# Editing a nanobody against an MqsR family toxin

The target was an MqsR family toxin from a type II toxin-antitoxin system of Coriobacteriales, and the binder was a 113-residue nanobody. All structures and binding outcomes here were computed, not measured.

Target sequence: MGRERRRPTYSLATAKALAASGEISMNRRIRTFVKNRTDWVNASDFIRKLFEAADEAHFSKSMDLDIIPGTWADVYKIPFDGETWYVKFFIEGDAVRLNVLSANWDGYIH

Starting binder: QVQLVESGGGLVQPGRSLRLSCAASGYIADYLVMAWYRQAPGKQRELVASILDSGRTYYADSVKGRFTISRDNGKNTVYLQMNSLKPEDTAVYYCNVGFNDYWGQGTQVTVSS

Modelled complex:
Amino acid sequence: MGRERRRPTYSLATAKALAASGEISMNRRIRTFVKNRTDWVNASDFIRKLFEAADEAHFSKSMDLDIIPGTWADVYKIPFDGETWYVKFFIEGDAVRLNVLSANWDGYIH
Amino acid sequence: QVQLVESGGGLVQPGRSLRLSCAASGYIADYLVMAWYRQAPGKQRELVASILDSGRTYYADSVKGRFTISRDNGKNTVYLQMNSLKPEDTAVYYCNVGFNDYWGQGTQVTVSS
């Protein structure tokens, strides 16, 4: 059961800093999407630049994660590289790593 | 398209242990979150345990202290060690990555006297 709320769970500044430092983990689907649908060669570099472009105004929602009980994910819709990107992520409780669950074109049907 | 194959289920007496295994297509190191779910007849599928690629784990309250999820990137396998099994643990057990709509056949665990 997925609940939603209208305010971020995580500091975007923290997310940007983790991305910039290379402290990124992401699902294989993201690597595949970036490789197949963009000119980017390295998905980690893509995510770093995507988060660099992110702004607080791009925030969409925070949502409850069933697979990781007690954890919320933030969703941003970020204009970047000619598209609007739907990005879903969470940060582990001690700000150690940016965990990117989704990154694909907004409205894209897999 | 993640293909996941569960094994290790069986019929056991209450209080006994089982170890479930999940083999994944591709490298499990590429999956941020892996999890075990279970579904008993007539009930909704429920999360049992999950593990991040960092090694951090999460457990449902009903199994906390009895079950241990782990992953071994060298063997490309995720495990669920189930100790002190109870009849209430009877279910088909599935592994998944949270964003994969594929659910294999699972592995049956039956805990009965």

The target's site comprised strand residues (S25, M26, K88, F90, E92 and N99 to L101), helical R28 and R29, and loop residues (N27, L65 to P69 and T71). Numbering runs sequentially along each chain and follows no antibody scheme.

## Step 1: Y31I

The binder's Y31, in CDR1, rested against target R28. The Y31I change was predicted to be roughly neutral and was not kept. Isoleucine found no steady partner, but binder D30 and D101 gained salt bridges to target R31 and R29, which may have compensated.

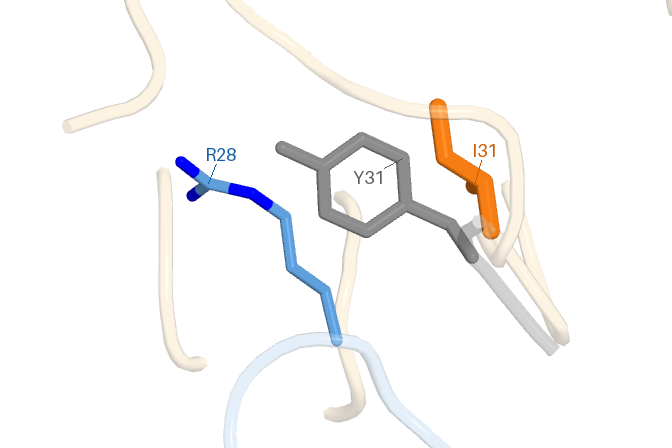
Y31I near target R28, with the old side chain gray, the new one orange and target residues blue. Throughout, dashed lines are the polar contacts of just the one model drawn; only those that persist from model to model count as bonds in the text.

## Step 2: L32I

The binder's L32 lay against target S25, M26, F90, N99 and L101, with a backbone hydrogen bond to N27. L32I yielded a binder predicted to grip more firmly, and it became the best design so far. Isoleucine kept all of these contacts except L101, so its branched shape may simply have fitted better. Binder D53 also came close to the like-charged target E92.

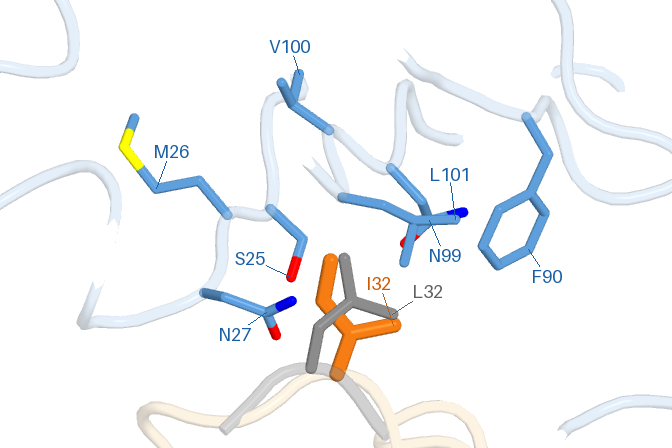
L32I among target S25, M26, N27, F90, N99 and L101.

## Step 3: L52W

In CDR2, the binder's L52 touched target I68, F90 and E92. Predicted binding for L52W was far weaker than for the best design so far. The variant could not be placed reliably on the target, possibly because tryptophan was too large for this space.

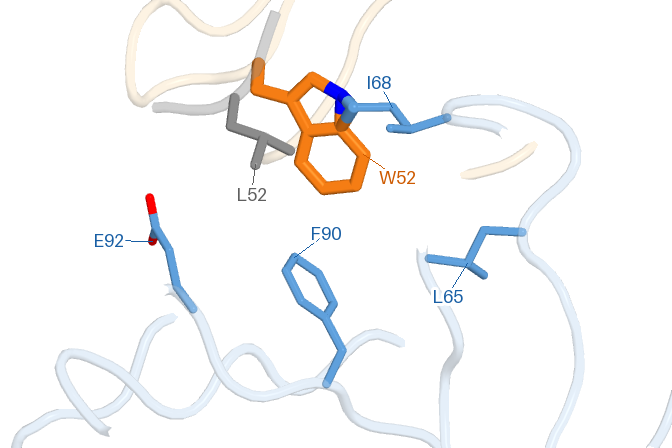
L52W with target L65, I68, F90 and E92.

## Step 4: L52I and N100D

This step replaced the same leucine along with the binder's N100, a CDR3 residue without a steady contact. Together the changes helped predicted binding, and both were carried forward. I52 kept target I68 and F90 but left E92, while D100 had no steady partner. Binder R56 and D101 formed salt bridges with target E92 and R29. These may explain the gain, which could not be assigned to either edit alone.

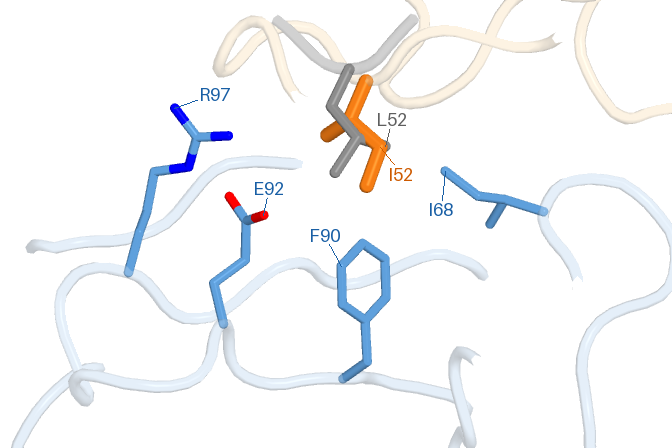
L52I with target I68, F90, E92 and R97.

## Step 5: D53N

The binder's D53 hydrogen-bonded to target S25 and formed a salt bridge with R97. D53N yielded a binder expected to hold more tightly, and it became the best design so far. Asparagine exchanged those contacts for a hydrogen bond to target N99. Binder V2 and Y31 settled against target R28, although CDR1 lost two backbone hydrogen bonds. Removing a negative charge near target E92 plausibly outweighed the lost salt bridge.

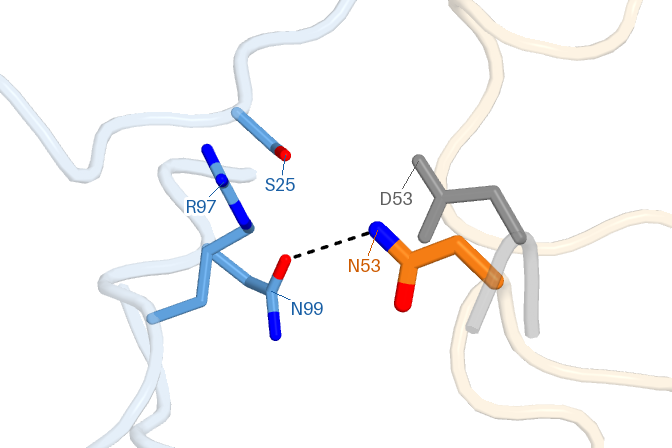
D53N with target S25, R97 and N99.

## Step 6: D30K and G98D

The binder's D30 grazed target M26, and its G98 grazed N27 and I67. Modelled binding for D30K with G98D fell far below that of the best design so far. K30 had no steady contact, while D98 made a backbone hydrogen bond to target N27. Binder I52 lost target F90, and binder F99 lost L65. Aspartate may have crowded the interface, or lysine may have been repelled by the target's arginines.

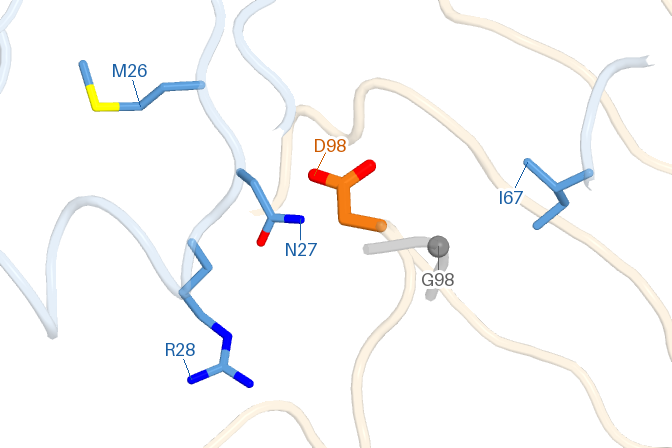
G98D with target M26, N27, R28 and I67.

## Step 7: I32F and I52K

The binder's I32 contacted target S25, M26, F90, N99 and L101, and its I52 contacted I68 and F90. The paired changes severely hurt predicted binding. No dependable complex emerged, so added bulk and added charge beside target F90 both remained possible causes.

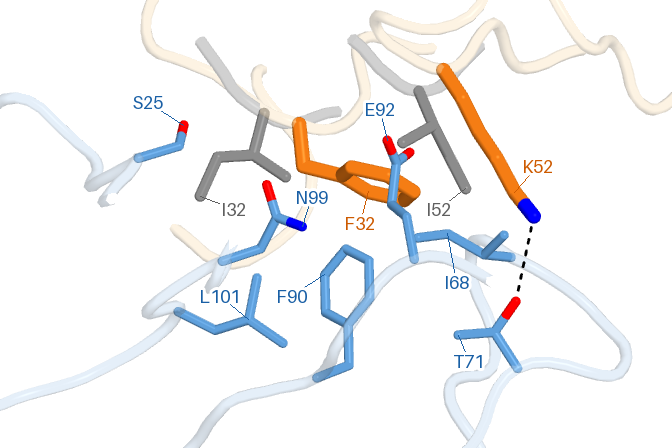
I32F and I52K with target S25, I68, T71, F90, E92, N99 and L101.

## Step 8: Y102F

The binder's Y102, in CDR3, only brushed target R28. Y102F yielded a binder predicted to grip about as firmly as the best design so far, and it was not adopted. Phenylalanine lay against R28 while binder Y31 let go, suggesting that one aromatic contact had replaced another.

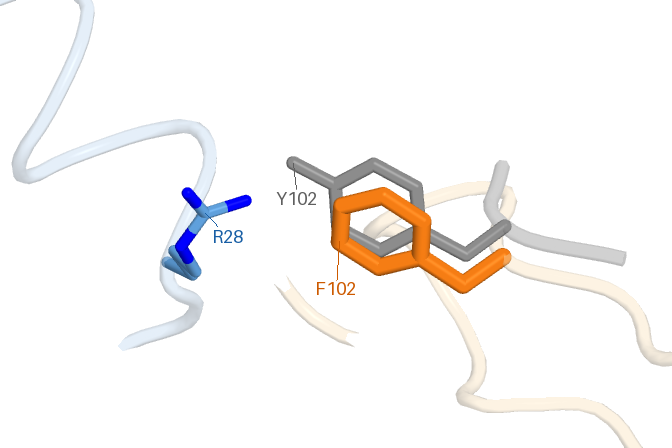
Y102F beside target R28.

## Step 9: S50W and Y58N

The binder's S50 touched target I67 and hydrogen-bonded to its backbone, while binder Y58 rested on P69. Computed binding for S50W with Y58N was much weaker than for the best design so far. W50 reached target I68 but lost the hydrogen bond, and N58 had no steady contact. Binder A35 and L47 both lost target I67, and L47 also lost P69. Tryptophan may have pushed this loop away, although losing the tyrosine could also have contributed.

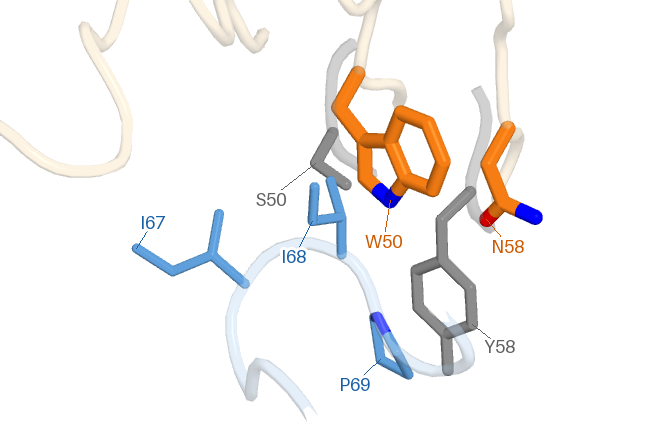
S50W and Y58N with target I67, I68 and P69.

## Step 10: T57S

The binder's T57, in CDR2, had no steady contact with the target. The T57S change was about neutral for predicted binding and was set aside. Serine made no steady contact either, so the missing methyl group probably mattered little.

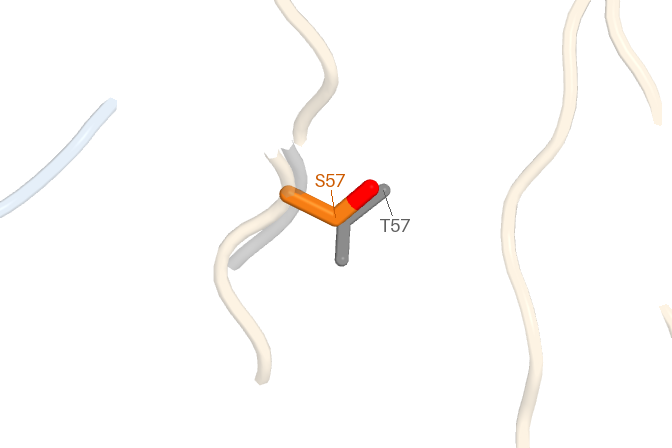
T57S, with no target residue close enough to be drawn.

## Step 11: D30G and D101R

The binder's D30 and D101 lightly touched target M26 and R29, respectively. D30G with D101R yielded a binder predicted to grip less firmly than the best design so far. G30 made a backbone hydrogen bond with target R28, but R101 found no partner, and binder N53 lost its bond to target N99. Placing arginine near target R29 may have caused repulsion, though the glycine's effect was not tested separately.

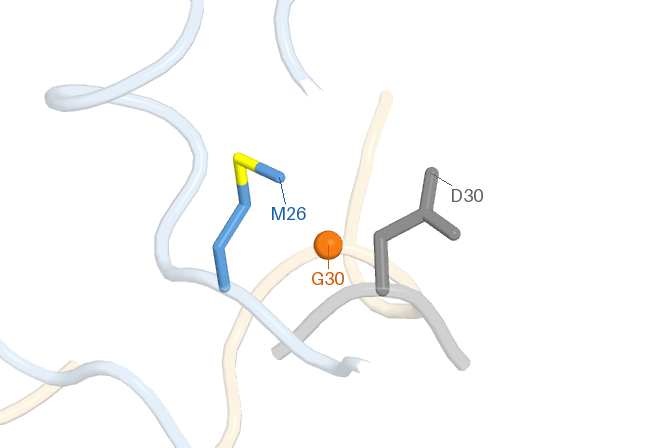
D30G near target M26.

## Step 12: I32F and I52L

The binder's I32 and I52 both touched target F90, with I32 also on the neighboring strands and I52 on I68. Predicted binding for I32F with I52L was far below that of the best design so far. F32 kept the other strand contacts and added target V100, while L52 held only I68, so neither reached F90. Leucine had been tolerated at 52 earlier, making phenylalanine's bulk the likelier cause, though this was not isolated.

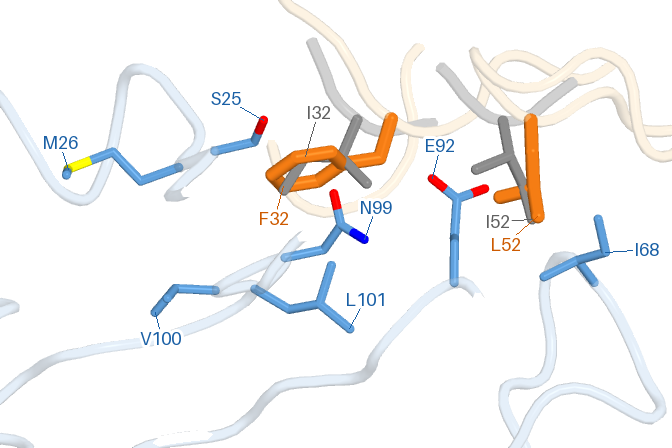
I32F and I52L with target S25, M26, I68, E92, N99, V100 and L101.

## Step 13: S50I

The binder's S50 offered its hydroxyl to the backbone of target I67. The S50I change greatly hurt predicted binding. Isoleucine still touched I67 but could not make that hydrogen bond, and binder A35 and L47 lost I67, as in step 9. Both results suggested that a small polar side chain let this target loop sit close to the nanobody.

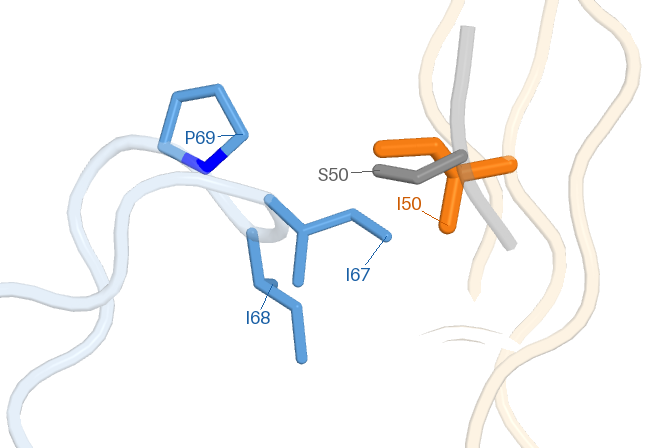
S50I with target I67, I68 and P69.

## Step 14: I32L and F99P

The binder's I32 lay on the strands around target F90, and its F99, in CDR3, covered target L65, I67 and L101. I32L with F99P yielded a binder expected to grip far less firmly than the best design so far. L32 lost target F90 but regained the backbone bond to N27, and P99 merely skimmed target N27, L101 and S102. Reversing step 2 probably cost something, and proline likely added to the loss by uncovering the hydrophobic patch.

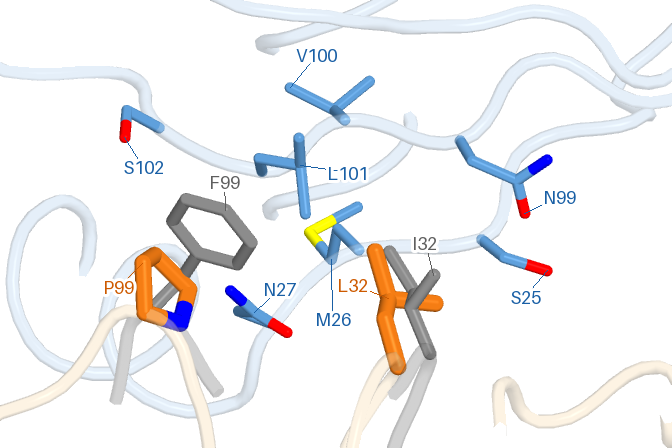
I32L and F99P with target S25, M26, N27 and N99 to S102.

## Step 15: V33I

The binder's V33, in CDR1, touched target I67 and I68. Modelled binding for V33I was about level with the best design so far, which stayed in place. Isoleucine kept target I67 and traded I68 for L101, while binder Y58 picked up I68. The extra carbon apparently redistributed the packing without improving it.

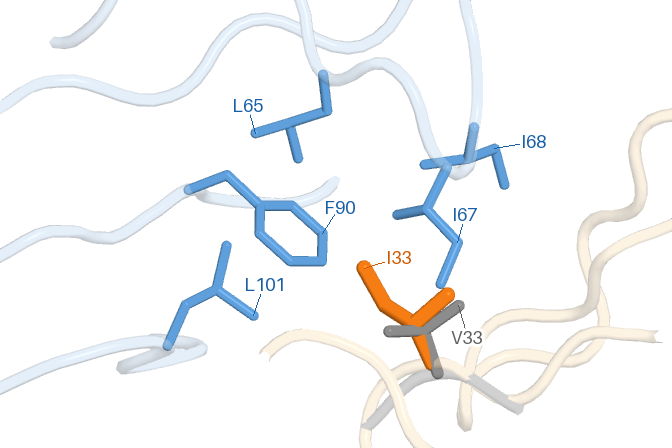
V33I with target L65, I67, I68, F90 and L101.

## Step 16: I52K

The binder's I52 sat against target I68 and F90. The I52K change sharply reduced predicted binding. Lysine kept both contacts and added a hydrogen bond to target T71 and a salt bridge with E92, so its own contacts did not explain the loss. Partly burying a charge may have been costly, or lysine may have competed with binder R56 for those two partners.

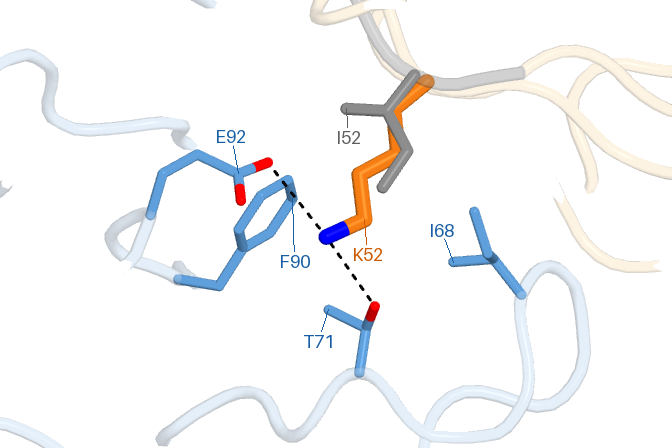
I52K with target I68, T71, F90 and E92.

## The best design and the target's preferences

The best design overall came from step 5 and carried L32I, L52I, D53N and N100D. It had a confidently modelled interface and was predicted to bind far better than the starting nanobody.

Final binder: QVQLVESGGGLVQPGRSLRLSCAASGYIADYIVMAWYRQAPGKQRELVASIINSGRTYYADSVKGRFTISRDNGKNTVYLQMNSLKPEDTAVYYCNVGFDDYWGQGTQVTVSS

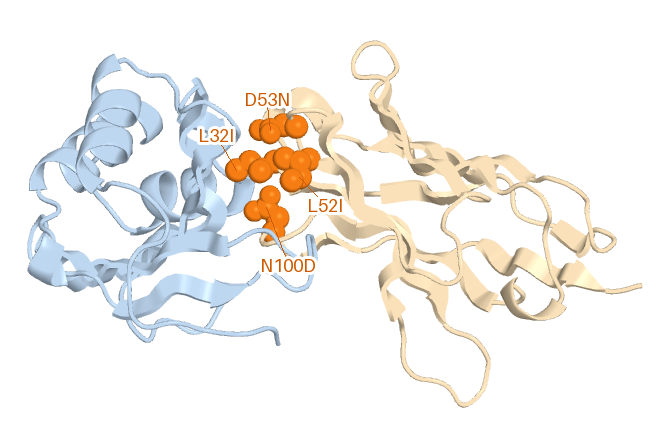
The final complex, with the target pale blue, the binder pale orange and side chains that differ from the start as orange spheres.

The predictions favored medium, branched hydrophobic side chains on target F90, with isoleucine at binder positions 32 and 52. For the target loop from L65 to P69, they favored a small hydrogen-bond donor at binder position 50, surrounded by nonpolar packing from binder V33, A35, L47, Y58 and F99.

Polar contacts completed the modelled interface. Neutral asparagine was preferred to aspartate at binder position 53, binder S54 and R56 engaged target E92, and binder D100 bonded to the backbone of target R28 and R29. Binder positions 31, 33, 57 and 102 tolerated the substitutions tried.

The predictions argued against tryptophan or lysine at binder position 52 and against larger hydrophobic residues at 50. Less certainly, because they appeared only in pairs, they disfavored phenylalanine at 32, proline at 99 and new charges at 30, 98 or 101. An added salt bridge did not by itself signal stronger predicted binding.